# Side-chain swaps in a minibinder against a helix-turn-helix protein

A binder for a mixed protein surface has to cover nonpolar side chains without stranding the polar groups between them. The site considered here, on a helix-turn-helix protein from Eubacteriales, posed this problem: an exposed strand lay beside helices bearing both hydrophobic and charged residues. An 87-residue minibinder was varied against it by a script, and each variant was compared with its parent, the best design up to that point. All structures and binding outcomes described here were predicted by computation, and none was measured in the laboratory.

Target sequence, possibly one domain of the protein: MKETARGGYGIVYREIMRNPDIPPESKAIYAYLCSFAGNGDTCYPRVETMQKELCMGKQRFNKYMSILIDSGVVVREREKVGNLAGHNVYKITHRADFS

Starting binder: QPPNLAIRGVKRLSDNRMRGRIVDPESGEVLYEVEATAKKPENLAYKFAKALVIAIELEATGNDEDEYEEEDDDDSITVRRLAPKPQ

Predicted complex (target, then binder):
Amino acid sequence: MKETARGGYGIVYREIMRNPDIPPESKAIYAYLCSFAGNGDTCYPRVETMQKELCMGKQRFNKYMSILIDSGVVVREREKVGNLAGHNVYKITHRADFS
Amino acid sequence: QPPNLAIRGVKRLSDNRMRGRIVDPESGEVLYEVEATAKKPENLAYKFAKALVIAIELEATGNDEDEYEEEDDDDSITVRRLAPKPQ
Repeated sequence: MKETARGGYGIVYREIMRNPDIPPESKAIYAYLCSFAGNGDTCYPRVETMQKELCMGKQRFNKYMSILIDSGVVVREREKVGNLAGHNVYKITHRADFS
Repeated sequence: QPPNLAIRGVKRLSDNRMRGRIVDPESGEVLYEVEATAKKPENLAYKFAKALVIAIELEATGNDEDEYEEEDDDDSITVRRLAPKPQ
């Protein structure tokens, strides 16, 4: 049996979840990413999977994810392996900056 | 320092229903189960996020309710305490 279905847990910061400048949809994405990160702050969910499970189309997902990225709560990087198409790496900082 | 909470098992149960569990990060004990139902699937993430916020506020205040429910038209939020009260 593969271990891919056994989920750990992720830590969400109360400070982020209670932040009034973060829309509920962005908080849902944040909690979702945290659930994949487990004890760490890094995760690799596929965008298509997140969109499907959160019931957000591409435009809505990009809008609310960009709020997390622009505020610094999440850092998104693209990782490439040789000539293969890269994938997104999400690093969760747990800090927001809305200046 | 404000306590952090853990979230486990975020899962879409159907086109209209989503569930997650709040756990104690130290013991791993499941403290709450949150569910959201949205008549329109595009509103599901919004309702689920509100359910998570409600569970976090309930834990922060030490509220002793076994269940919180909120209904608006055909949408709903449920937060159920799964762990025994600390008394």

In the starting model, the binder's first strand paired with the backbone of target G10 and V12. Its first helix lay across target M17, P24, A28 and L54, and binder E57 formed a salt bridge with target R18.

## E42->Q

The swap E42->Q, in the binder's first helix, left predicted binding essentially unchanged, and the parent was retained. Both glutamate and glutamine hydrogen-bonded to target R60 through their backbone. Such a bond needs no side-chain charge, which may explain why removing the charge mattered so little.

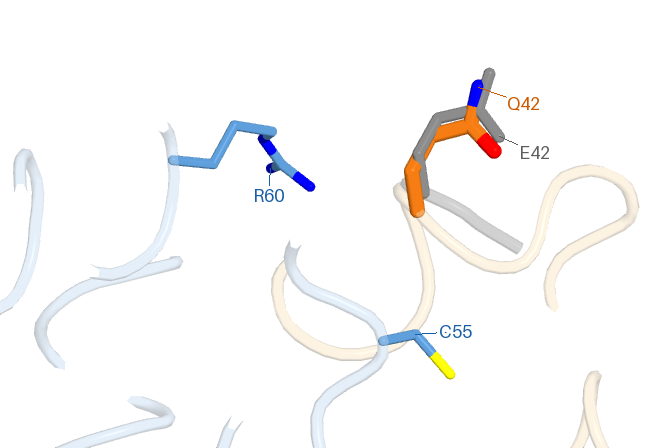
E42->Q beside target C55 and R60, with the old side chain in gray, the new one in orange and target residues in blue. The close-ups each come from a single predicted structure, whose polar contacts are dashed; the text counts only contacts that most of the models share.

## V10->I

With V10->I, in the loop after the first strand, the binder was more likely to bind, by the model, and this variant became the parent. Valine had only grazed target Y32 and S35, whereas isoleucine rested against A31 and Y32. Its extra carbon probably let it reach a nonpolar patch that valine left poorly covered. The backbone of binder R12 also gained a hydrogen bond to target E53.

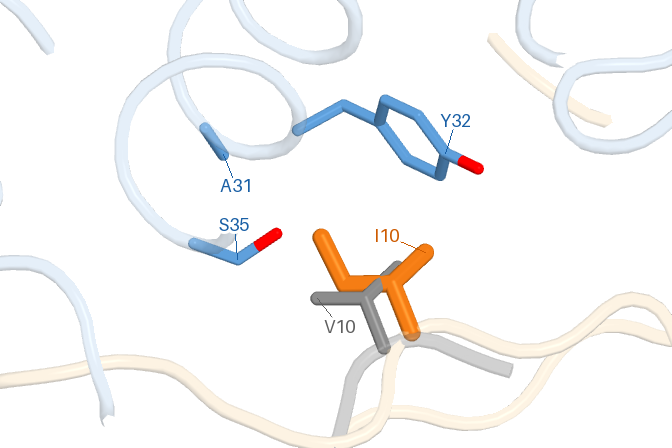
V10->I with target A31, Y32 and S35.

## Y46->K

Predicted binding was stronger after Y46->K in the first helix, and the swap was carried forward. Lysine lay against target P24 and E25, as tyrosine had, so the contacts alone did not explain the gain. Plausibly its methylene chain covered the proline while its positive charge complemented the glutamate, although no salt bridge appeared.

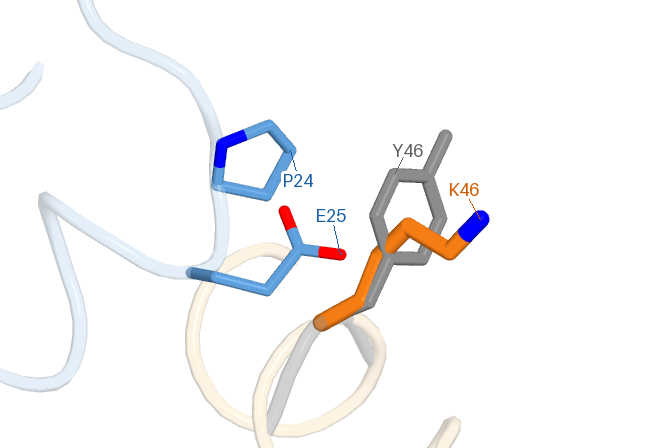
Y46->K with target P24 and E25.

## E42->R

The E42->R variant was about as likely to bind as its parent, by the model, and was not adopted. The backbone hydrogen bond to target R60 persisted, although the swap brought like charges close together and binder I7 lost its packing against target V12. Any repulsion was apparently small or offset elsewhere.

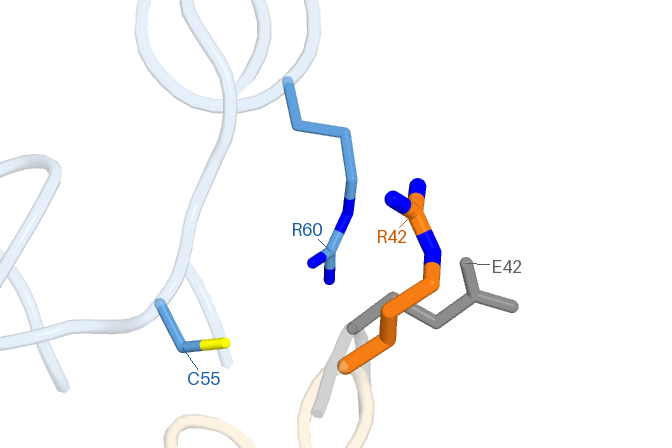
E42->R with target C55 and R60.

## M18->F

In the binder's third strand, M18->F weakened predicted binding, so methionine stayed. Phenylalanine settled against target E53 and L54, which methionine had merely brushed. Elsewhere, binder P3 gained a backbone hydrogen bond with target R14, while binder R12 lost its bond to target E53. The rigid ring may have shifted the fit at a cost greater than the value of the added contact.

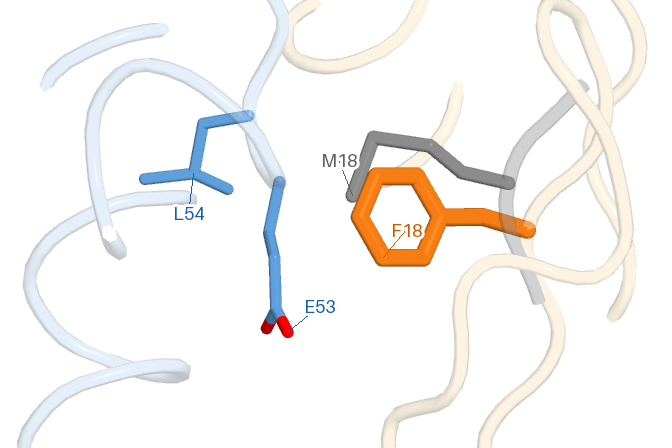
M18->F with target E53 and L54.

## P3->E

The swap P3->E, near the binder's N terminus, made predicted binding much stronger and supplied the next parent. Proline had scarcely reached target R14, but glutamate lay along it and formed a salt bridge. Binder E59 gained a salt bridge to the same arginine, binder G9 paired with the backbone of target G8, and binder K50 met target P24. Binder R12 lost its hydrogen bond to target E53, and binder V23 left target Y9. Charge pairing around target R14 was a likely source of the gain, perhaps helped by freeing the backbone from proline's ring.

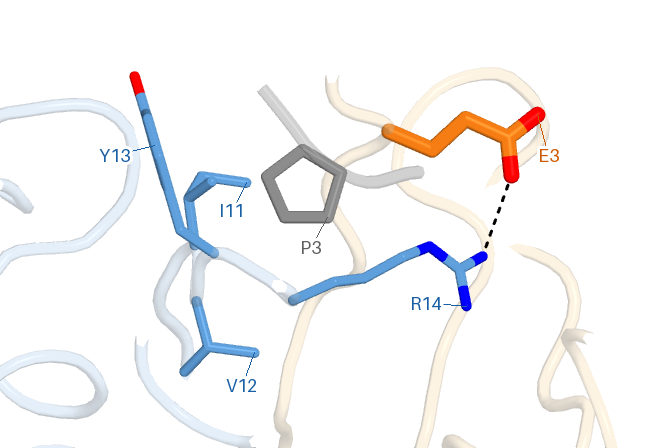
P3->E with target I11, V12, Y13 and R14.

## E42->K

By the model, E42->K made the binder less likely to bind, and it was rejected. The backbone bond to target R60 again survived. Elsewhere some contacts formed, but binder I7, G9 and K50 lost theirs with target V12, G8 and P24, respectively. Because arginine had been tolerated here in an earlier parent, positive charge alone was an unconvincing explanation, and the cause remained unclear.

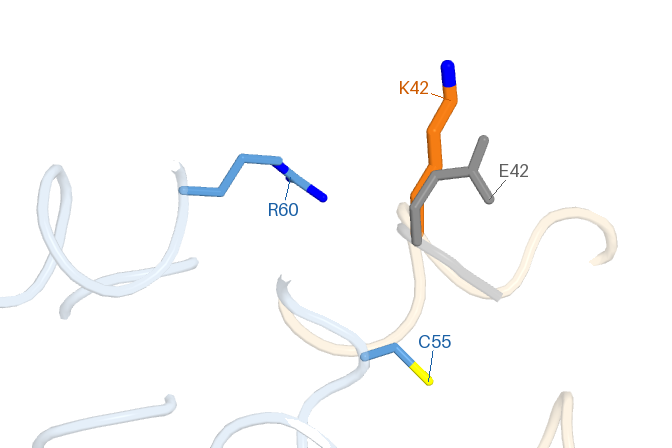
E42->K with target C55 and R60.

## P2->I, R8->Q, I10->N and K46->I

Together, P2->I, R8->Q, I10->N and K46->I gave much weaker predicted binding, and none was kept. Binder position 2 had no lasting contact before or after, and I46 still lay against target P24 and E25. However, binder Q8 no longer held target Y9, binder N10 gave up target A31 and Y32, and the backbone bond between binder G9 and target G8 disappeared. A polar amide would be a poor substitute for isoleucine on a nonpolar patch, but its share of the loss could not be separated.

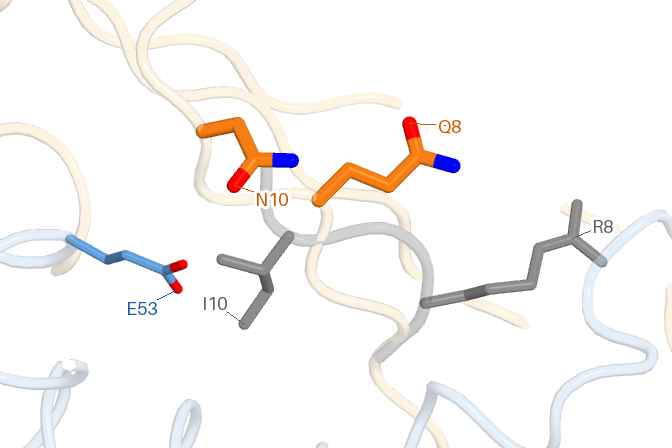
R8->Q and I10->N with target E53, the old binder being superimposed on the new pose.

## P41->Y

Predicted binding fell sharply with P41->Y, at the start of the first helix, and the parent stood. Tyrosine made fuller contact with target C55 than proline had, and binder V23 and P25 gained packing against target Y9. Yet binder E59 lost its salt bridge to target R14, and binder G9 its bond to target G8. Proline often suits the first turn of a helix, so a bulky replacement may have disturbed the helix or its seating.

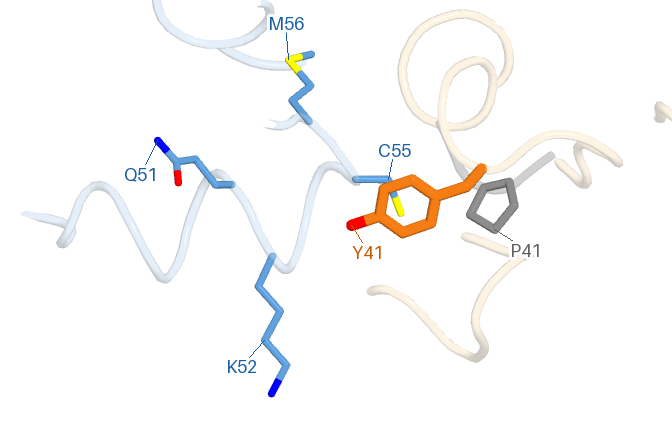
P41->Y with target Q51, K52, C55 and M56.

## M18->N

The M18->N variant was far less likely to bind, by the model, and was discarded. The complex could not be placed reliably, so no new contacts could be read. Methionine had touched target E53 and L54 only lightly, which suggested that the short, polar asparagine, a poor strand former, may have harmed the binder's own packing.

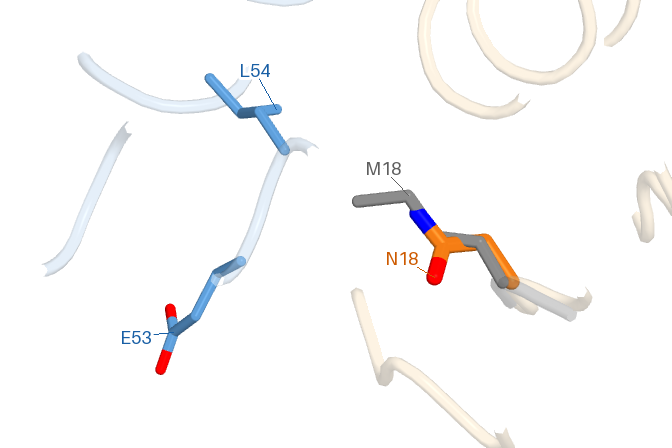
M18->N with target E53 and L54.

## N4->I

Weaker predicted binding followed N4->I in the first strand, and asparagine was retained. Either residue lay against target I11 and Y13, so the more hydrophobic side chain found no new partner. Packing increased around target G8 and Y9, but binder E59 lost its salt bridge to target R14 and binder G9 its backbone bond to target G8. The branched side chain may have nudged the paired strands.

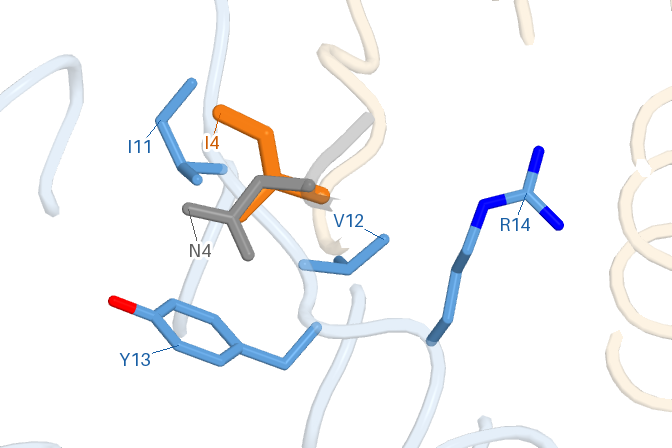
N4->I with target I11, V12, Y13 and R14.

## P2->A, I7->G, A45->G and E57->D

Combining P2->A, I7->G, A45->G and E57->D left the binder much less likely to bind, by the model, and the set was dropped. No dependable bound arrangement emerged. In the parent, binder I7 had covered target V12, binder A45 had met target L54, and binder E57 had paired with target R18, while binder P2 had no steady partner. The glycines may have removed packing and loosened the strand and helix, and aspartate has a shorter reach than glutamate, but no single cause was isolated.

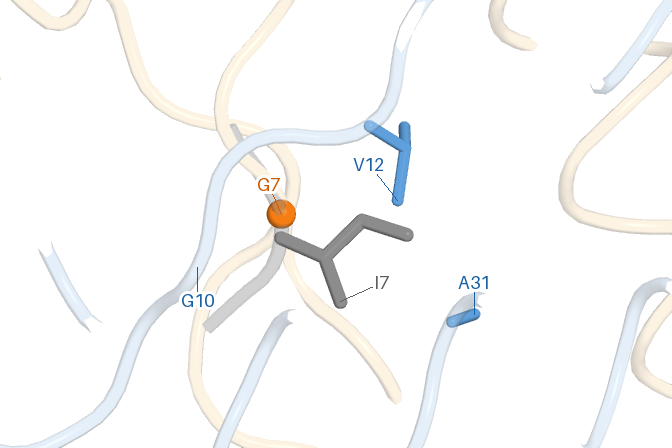
I7->G with target G10, V12 and A31.

## I10->E, R12->H, A45->N and E57->Q

For I10->E, R12->H, A45->N and E57->Q, predicted binding was far weaker, and the parent was unchanged. The placement was too uncertain to interpret, leaving only the old contacts as a guide. The swaps put a charge where the binder had covered target A31 and Y32, and an amide where it had met target L54. They also removed the arginine bonded to the backbone of target K52 and the charge paired with target R18. Any of these could have contributed.

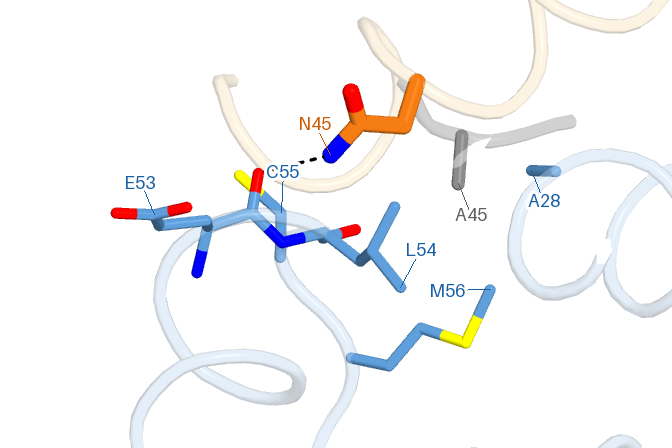
A45->N with target A28, E53, L54, C55 and M56.

## A6->G, I7->V, R8->S and M18->L

The set A6->G, I7->V, R8->S and M18->L strengthened predicted binding and was carried forward whole. Binder V7 kept the backbone bond to target G10 and the contact with V12, and also met target C34 and S35. Binder S8 still lay against target Y9, which binder G6 only skimmed, while binder L18 rested on target L54. Elsewhere, binder V23 gained target A5 and Y9, and binder R12 recovered its bond to target E53.

Smaller side chains may have let the strand settle closer, with leucine supplying a nonpolar contact less bulky than phenylalanine, though no swap could be credited alone. The gain came despite looser helix contacts with target K27 and L54 and the loss of the bond between binder G9 and target G8, which was evidently dispensable.

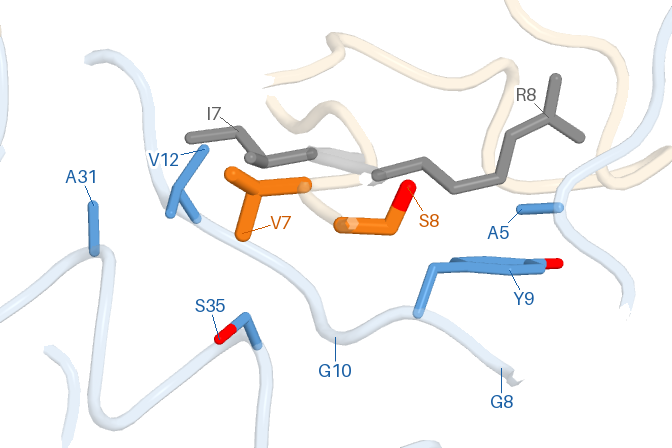
I7->V and R8->S with target A5, G8, Y9, G10, V12, A31 and S35.

## E42->I

E42->I made no appreciable difference to predicted binding, and glutamate remained. Isoleucine preserved the backbone hydrogen bond to target R60 and added packing against that residue, to no evident benefit. This was consistent with a position that engaged the target mainly through its backbone.

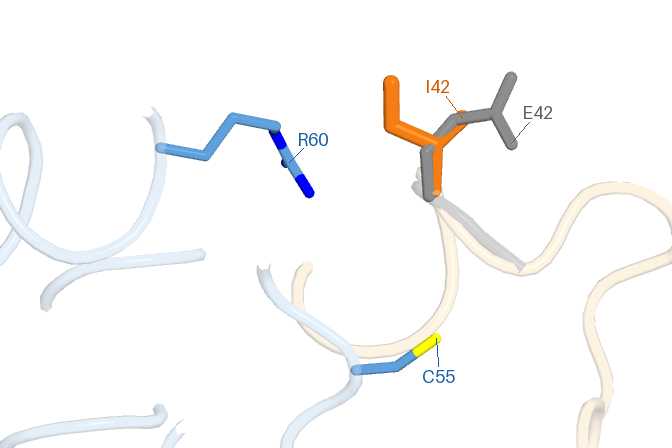
E42->I with target C55 and R60.

## A45->K

With A45->K in the first helix, the binder was far less likely to bind, by the model, and the swap was not kept. Alanine had sat lightly against target P24, A28, L54 and M56. Lysine pressed against target E25, L54, C55 and M56 and hydrogen-bonded to the C55 backbone, but brought its charge close to target R60. Binder E42 lost its bond to that arginine, binder R12 its bond to target E53, and binder V7 its contact with target C34. Crowding and repulsion probably outweighed the new contacts.

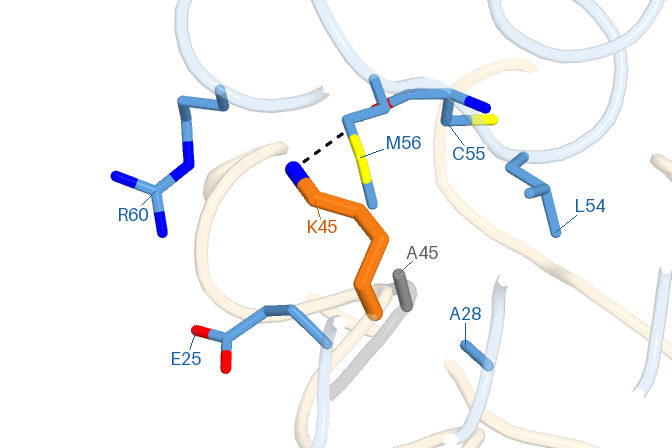
A45->K with target E25, A28, L54, C55, M56 and R60.

## The resulting design

The best design carried P3->E, A6->G, I7->V, R8->S, V10->I, M18->L and Y46->K. Its predicted binding was much stronger than that of the starting binder, and its interface was modelled with confidence.

Final binder: QPENLGVSGIKRLSDNRLRGRIVDPESGEVLYEVEATAKKPENLAKKFAKALVIAIELEATGNDEDEYEEEDDDDSITVRRLAPKPQ

In this model, binder E3 held target R14 through a backbone hydrogen bond in place of the earlier salt bridge, while binder E57 paired with both R14 and R18. The target's N terminus was also engaged: binder G28, E29 and V30 ran along target residues K2 to A5, and binder R21 formed a salt bridge with target E3.

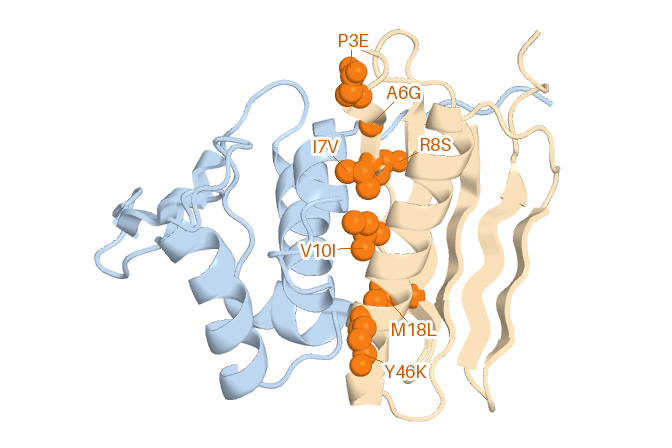
The whole final complex, with the target in pale blue, the binder in pale orange and side chains that differ from the start as orange spheres.

## What the target wants from a binder

The predictions favored a binder strand paired through positions 3, 5 and 7 with the backbone of target R14, V12 and G10, with smaller residues at 6 to 8 accepted as a group. They favored medium-sized aliphatic side chains at binder position 10, against target A31 and Y32, and at 18, beside target L54. Binder L52, V53 and I56 covered target M17, although they were never varied. Charge was best matched locally, with glutamates at binder positions 3 and 57 near target R14 and R18, and lysine at 46 near target E25. Binder R12 held the backbone of target K52.

On the binder, the predictions favored keeping N4, P41 and a small alanine at 45, and no swap at 42 offered a gain. They disfavored lysine at 42 or 45, phenylalanine or asparagine at 18 and, on the evidence of combined swaps only, polar residues at 10. Larger side chains that added local contact often weakened predicted binding when interactions elsewhere in the interface were lost.